The target was a DUF982 domain-containing protein from an unclassified Sinorhizobium.

Target sequence: MEDRKPFDPLTFETGRKPGEWRDIGNTADVALWLMQEWRGDPDGEAYQTALKVCLWVLDGQLPADDAREAFKAALKEAGLFFRE

Starting antibody Fv, numbered sequentially along its heavy (H:) and light (L:) chains: VH: EVQLQQSGPELVQPGASVKISCKTSGYNITSHFMHWVKQSHGKSLEWIGGIFALVDFISYKQSFKDKATLTVDKSSSTAYMELNSLTSEDSAVYYCATLRLGYWGQGTLVTVSA VL: DILLTQSPAILSVSPGERVSFSCRASQSVGNRLHWFQQRINGSPRLLIEYTSTSVSGIPSRFSGSGSGTDFTLTINSVESEDIADYYCQQSYTFVNTFGSGTKLEIK

The predicted pose of the binder on its target:
């Protein structure tokens, strides 16, 4: 499971339903969320950066914290809140 | 000890399909991109696409999107590329490569008879 | 797609000479520019990753430099075993691209 590139978890608004929140703690889950569940603008600059950074982290090119920070930036761009 | 072993040469007729295999050992096939690269005789390298099986991500160069299909069989640690509707333009050596293009297969020659 | 232009198409040098290979990208690729060697009948071999980082086992005579759009591979003293084609490749975008290659001939 080291292959999933874990990071200190965060809790975020999903954007699927009012008041729905989820915990997330690894880069693979972020990548899957961005590709399969994302409700923000798919053309957003921070969204596109987050997907790229996640794949780079998973491929061993960047540390996992970079994916965590990029996901937070994508959430901010989409107007979704998170808690650390 | 990372090794990529490709299937042997193919001689095929126009309009047929081929499925090239790339058997891996020494690393986890799902945890890195598997890349596929075309090299026509005497020509430069051309990236076809990549598959990241852990997260079900596949990317193709646009010109190959309707030509190539990439898959991974996790249980046998084998990646596949299927090329359809073959023409003489598809005659080339095809490579698989992984771990950020640090490890390459030996190449598979595909010859489409005229 | 990001176009990588390699020049010249052919370099012909004597053993012991210094040689440089040029690669220009159509837009910035940051430092995600990599160099490969391909000998006749061989698979490509990664020499330099991330502009200037030598891969383990690569002779010290190979070095890389550049940034953004302009990149250089250098062999500071060419040996006969260096006869090969040399390619640059970028990994900045999901769709990777290779340059057209430069053939090194040694007299």
């Amino acid at each position: 499971m080291e292959d999933r590139k874990p990071f200190d978890p965060l809790t975020f608004e999903t954007g699927r339903k009012p008041g729905e929140w989820r915990d997330i703690g690894n880069t693979a889950d972020v990548a899957l969320w961005l590709m399969q569940e994302w409700r923000g603008d798919p053309d957003g600059e921070a969204y596109q950066t987050a997907l790229k950074v996640c794949l780079w982290v998973l491929d061993g090119q960047l540390p996992a914290d970079d994916a965590r920070e990029a996901f937070k930036a994508a959430l901010k761009e989409a107007g979704l809140f998170f808690r650390e | 000890e990372v090794q990529l072993q490709q299937s042997g040469p193919e001689l095929v007729q126009p309009g047929a399909s081929v499925k090239i295999s790339c058997k891996t050992s020494g690393y986890n096939i799902t945890s890195h991109f598997m890349h596929w690269v075309k090299q026509s005789h005497g020509k430069s390298l051309e990236w076809i696409g990549g598959i990241f099986a852990l997260v079900d991500f596949i990317s193709y160069k646009q010109s190959f999107k309707d030509k190539a299909t990439l898959t991974v069989d996790k249980s046998s640690s084998t990646a596949y590329m299927e090329l359809n509707s073959l023409t003489s333009e598809d005659s080339a050596v095809y490579y698989c490569a992984t771990l950020r293009l640090g490890y390459w297969g030996q190449g598979t020659l595909v010859t489409v008879s005229a | 797609d990001i176009l990588l232009t390699q020049s010249p198409a052919i370099l012909s040098v004597s053993p012991g000479e210094r040689v440089s290979f040029s690669c220009r990208a159509s837009q910035s690729v940051g430092n995600r520019l990599h160099w490969f060697q391909q000998r006749i009948n061989g698979s490509p071999r990664l020499l330099i990753e991330y502009t200037s980082t030598s891969v383990s086992g690569i002779p010290s005579r190979f070095s890389g430099s550049g940034s953004g759009t302009d990149f250089t591979l250098t062999i500071n003293s060419v040996e006969s075993e260096d006869i090969a084609d040399y390619y640059c490749q970028q990994s900045y975008t999901f769709v990777n691209t290779f340059g057209s290659g430069t053939k090194l001939e040694i007299k």

All structures and binding effects described here were predicted by computation, and none was measured in a laboratory.

The first step, L:R32W, made predicted binding far weaker. In CDR-L1, L:Arg32 had lain against the target's Trp56 and hydrogen-bonded to its Gln61. Arginine can do both because it has a flexible stem and a polar tip. With tryptophan, the model found no reliable placement for the antibody, perhaps because the rigid rings could not reproduce that arrangement. The starting design remained the baseline.

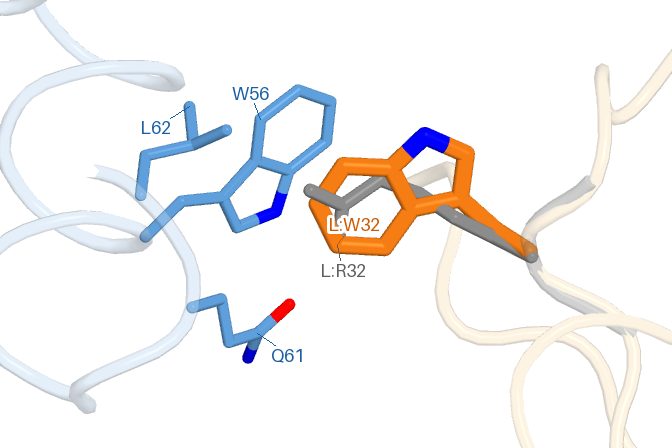
L:R32W is laid onto the earlier pose near target Trp56, Gln61 and Leu62, with the old side chain gray, the new one orange and target residues blue. Dashes in these pictures mark polar contacts in a single prediction; the text follows the consensus of the predictions, so the two can differ.

L:R32Y, at the same position, ranked about level with the baseline. The pose shifted, and the tyrosine hydrogen-bonded to target Asp29 instead of engaging Trp56 and Gln61. Elsewhere, H:Phe52 reached target Leu51, and H:Arg100 formed a salt bridge with target Glu37. These new contacts may have offset the lost ones, but there was no net gain, and arginine was kept.

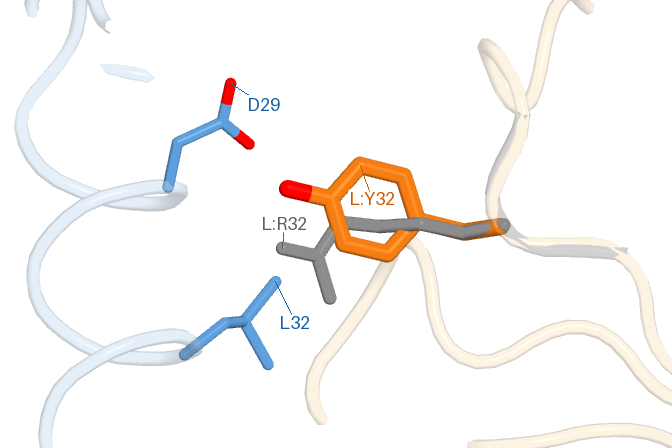
L:R32Y is shown near target Asp29 and Leu32, with the old binder laid onto the new pose.

With H:L54E, the design scored far below the baseline. H:Leu54 in CDR-H2 had rested against target Asp3, whereas the glutamate variant had no dependable pose. A carboxylate placed next to another would be expected to repel it, so a neighboring acid was probably a poor match here. The substitution was dropped.

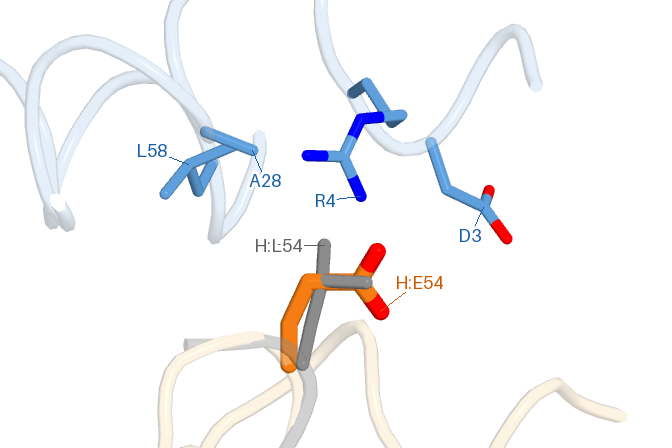
H:L54E is laid onto the earlier pose beside target Asp3, Arg4, Ala28 and Leu58.

Predicted binding improved with L:S91D, which became the new baseline. L:Ser91 in CDR-L3 had only grazed target Trp56, and the aspartate made similarly faint contact with Trp56 and Gln61. The pose shifted, however, and the backbone of neighboring L:Tyr92 gained a hydrogen bond to target Lys52. The benefit may therefore have been indirect, arising from how the loop sat against the target.

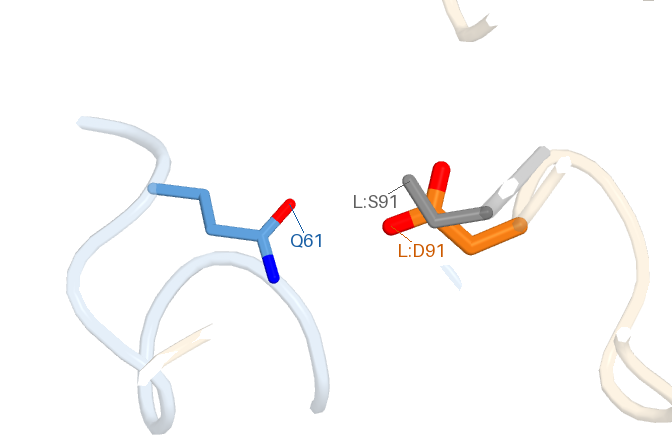
L:S91D is shown beside target Gln61.

H:F52L ranked better than that baseline and was carried forward. The phenylalanine in CDR-H2 had touched target Leu58 and Asp59. Leucine kept only the hydrophobic contact with Leu58, while nearby H:Leu54 settled against target Asp3, as it had in the starting design. A smaller nonpolar side chain plausibly let the loop fit more comfortably, even though the residue itself covered less of the target.

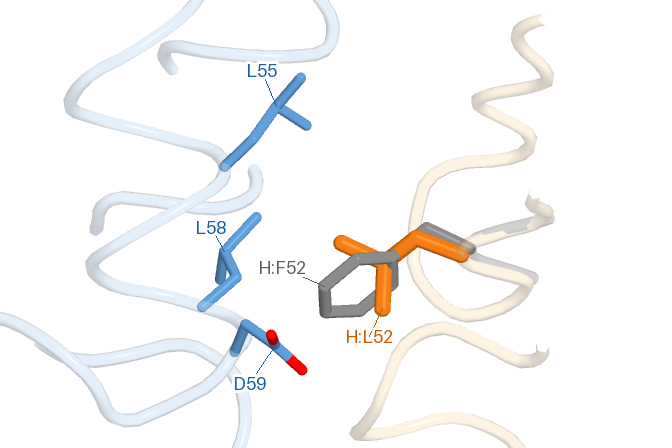
H:F52L is shown with target Leu55, Leu58 and Asp59.

The next step, L:Y92D, gave stronger predicted binding and joined the baseline. Both tyrosine and aspartate hydrogen-bonded to target Lys52 through their backbone, so the contacts did not explain the gain. A negative charge near the lysine may have added electrostatic attraction, although no salt bridge appeared.

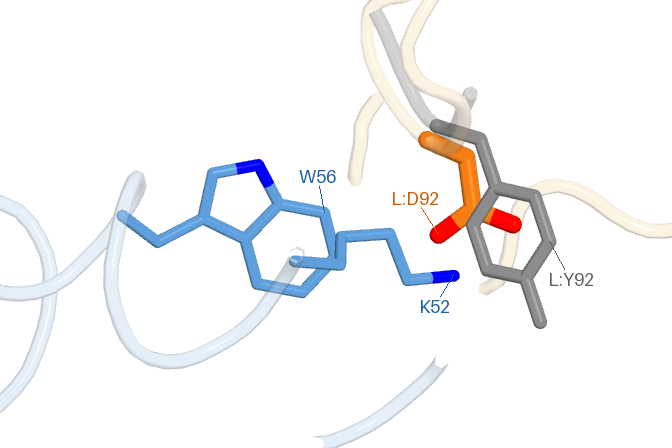
L:Y92D is shown near target Lys52 and Trp56.

H:F33W left the design far less likely to bind, by the model. H:Phe33 in CDR-H1 had packed against target Leu55 and Asp59 while its backbone hydrogen-bonded to Asp59. The tryptophan variant could not be placed with confidence. Its larger ring system may have crowded a spot where close approach mattered to both side chain and backbone, and phenylalanine stayed.

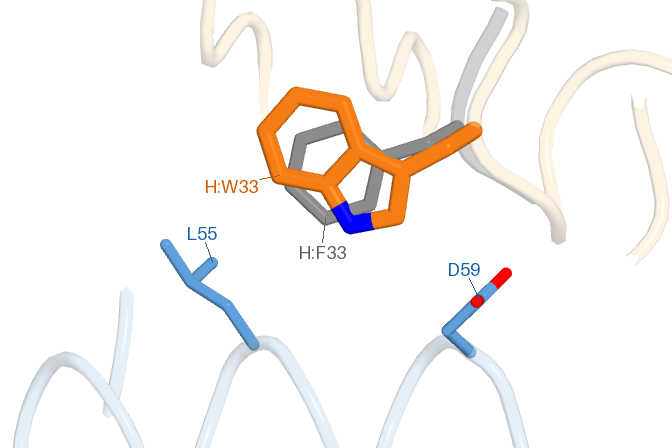
H:F33W is shown with target Leu55 and Asp59.

Predicted binding was essentially unchanged by H:H32Y. The histidine, also in CDR-H1, had hydrogen-bonded to the side chain and backbone of target Asp59, whereas tyrosine simply leaned against that residue. Meanwhile, H:Arg100 in CDR-H3 recovered a hydrogen bond to the Asp59 backbone that had been present at the start. This exchange may have balanced out, and the baseline kept its histidine.

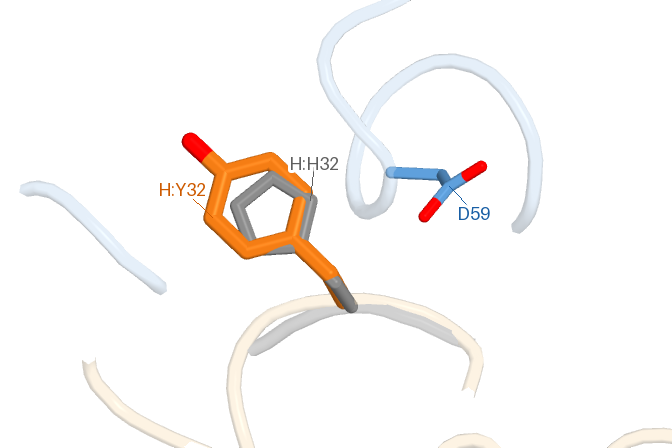
H:H32Y is shown beside target Asp59.

H:L52T ranked far worse and was discarded. The antibody took up a different pose, in which threonine touched target Met35 instead of Leu58. Together with the earlier change from phenylalanine, this suggested a preferred size and character for the position. Leucine seemed to fill the space beside Leu58 well, while the short, polar threonine probably offered too little hydrophobic surface to hold the loop there.

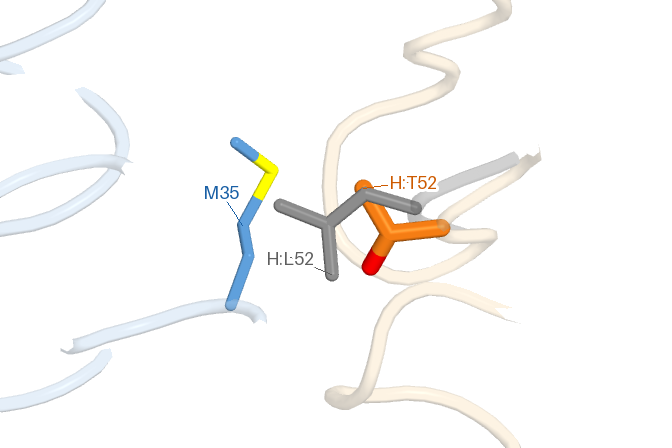
H:L52T is shown near target Met35, with the old binder laid onto the new pose.

Predicted binding was also sharply reduced by H:V55T. In CDR-H2, H:Val55 had nestled in a nonpolar patch formed by target Ala28, Leu32, Met35 and Leu58, and no convincing pose emerged once it was replaced. Threonine has nearly the shape of valine, with a hydroxyl in place of a methyl group. The likely cost was therefore burying a polar group without a good hydrogen-bonding partner. Valine was retained.

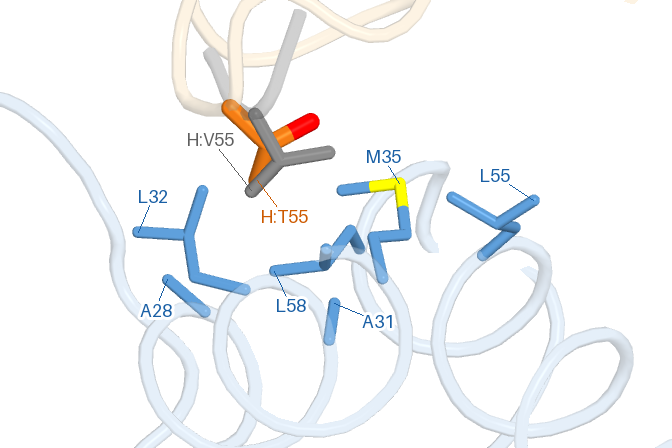
H:V55T is shown among target Ala28, Ala31, Leu32, Met35, Leu55 and Leu58.

When L:R32Y was tried on the updated baseline, it scored far below it. L:Arg32 had still been contacting target Trp56 and Gln61, and this time the tyrosine variant yielded no trustworthy pose. The intervening substitutions may have made the shifted arrangement seen earlier less accessible, though none could be singled out. A substitution that was neutral in one background was thus costly in another, and arginine remained.

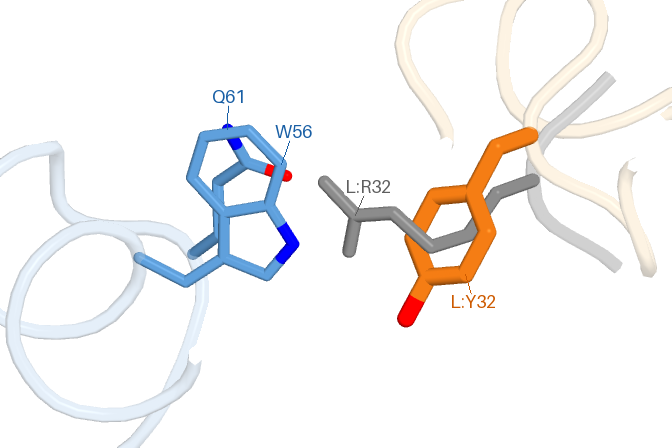
L:R32Y is shown with target Trp56 and Gln61.

L:F94H made predicted binding much weaker. L:Phe94 in CDR-L3 had covered Leu51, Lys52 and Leu55 on a target helix. Histidine kept Lys52 and Leu55 but lost Leu51, and its smaller, more polar ring was probably a poorer partner for this leucine-rich surface. H:Arg100 gained a hydrogen bond to the backbone of target Asp59, but that did not rescue the variant, which was set aside.

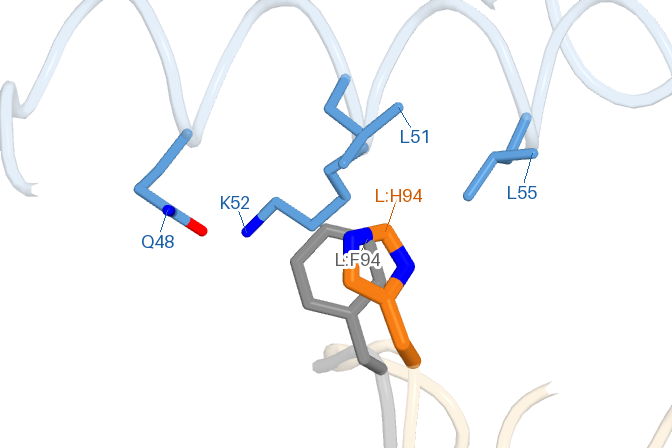
L:F94H is shown with target Gln48, Leu51, Lys52 and Leu55.

The design carrying L:T93E ranked far below the baseline. Threonine and glutamate at this CDR-L3 position both merely brushed target Lys52, so the contacts gave no explanation. A further acid after L:Asp91 and L:Asp92 might have concentrated too much charge, or losing the branched threonine might have altered the loop. Having a lysine nearby was no guarantee that an acid would help, and threonine was kept.

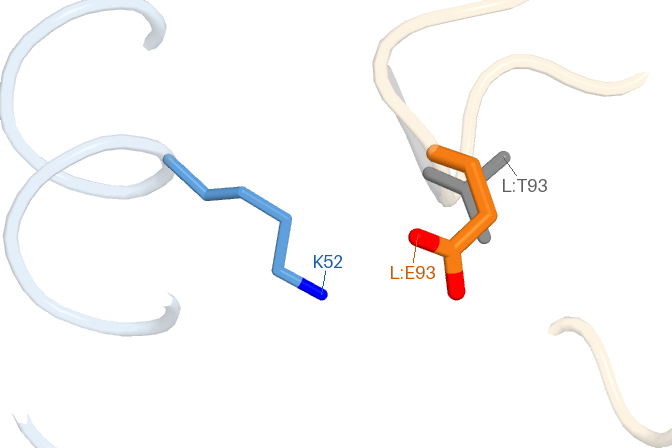
L:T93E is shown near target Lys52.

L:Y50N scored about the same as the baseline and was not adopted. L:Tyr50 in CDR-L2 had hydrogen-bonded to target Gln61, while the shorter asparagine made no lasting contact with the target. The tyrosine's bond evidently contributed little to the prediction, perhaps because water could readily replace it.

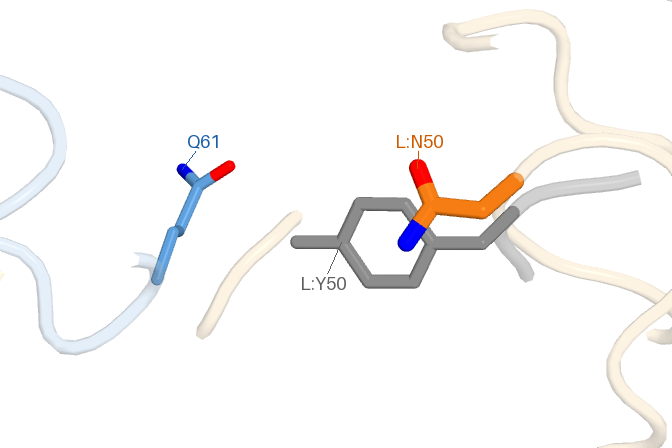
L:Y50N is shown near target Gln61.

H:S31R greatly reduced predicted binding. H:Ser31 in CDR-H1 had sat close against target Asp3 and hydrogen-bonded to it, but the arginine variant had no well-defined pose. Although its charge complemented the aspartate, arginine was probably too long for a contact made at such short range. The baseline was left as it was.

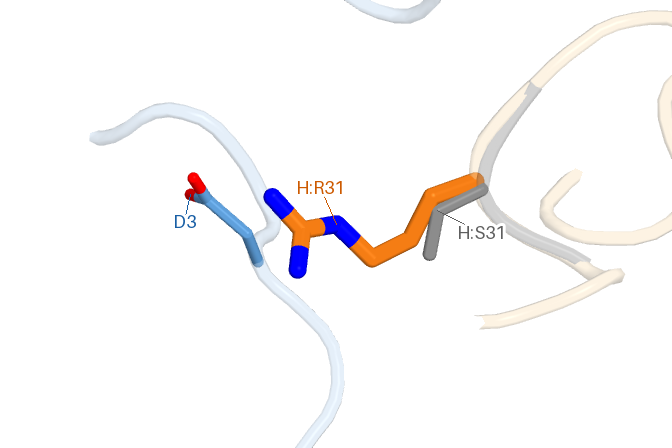
H:S31R is shown beside target Asp3.

The best design overall combined H:F52L/L:S91D/L:Y92D. It ranked far better than the starting antibody, and its interface was predicted with confidence.

Final sequence: VH: EVQLQQSGPELVQPGASVKISCKTSGYNITSHFMHWVKQSHGKSLEWIGGILALVDFISYKQSFKDKATLTVDKSSSTAYMELNSLTSEDSAVYYCATLRLGYWGQGTLVTVSA VL: DILLTQSPAILSVSPGERVSFSCRASQSVGNRLHWFQQRINGSPRLLIEYTSTSVSGIPSRFSGSGSGTDFTLTINSVESEDIADYYCQQDDTFVNTFGSGTKLEIK

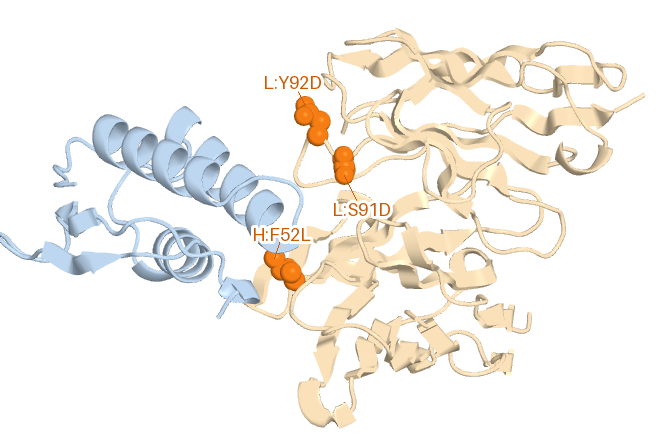
The whole final complex is shown with the target pale blue, the binder pale orange and the side chains that differ from the start as orange spheres.

Taken together, the predictions favored closely fitted nonpolar side chains against the target's helices. These were H:Val55 in the patch around Leu32 and Met35, H:Leu52 against Leu58, H:Phe33 against Leu55 and Asp59, and L:Phe94 across Leu51, Lys52 and Leu55. H:Phe57 also covered Met35 and Leu55, but was never varied. Polar replacements at H:52, H:55 and L:94 fared badly, as did a larger ring at H:33.

Around that core, the model preferred a small hydrogen-bonding residue at H:31 and an uncharged leucine at H:54 facing target Asp3, which the untested H:Asn28 also contacted. It favored keeping L:Arg32 against target Trp56 and Gln61, and placing aspartates at L:91 and L:92, whereas H:32 and L:50 each tolerated the one replacement tried. The predictions argued against aromatic rings at L:32, glutamate at H:54 or L:93, and a long side chain at H:31, even one with a complementary charge.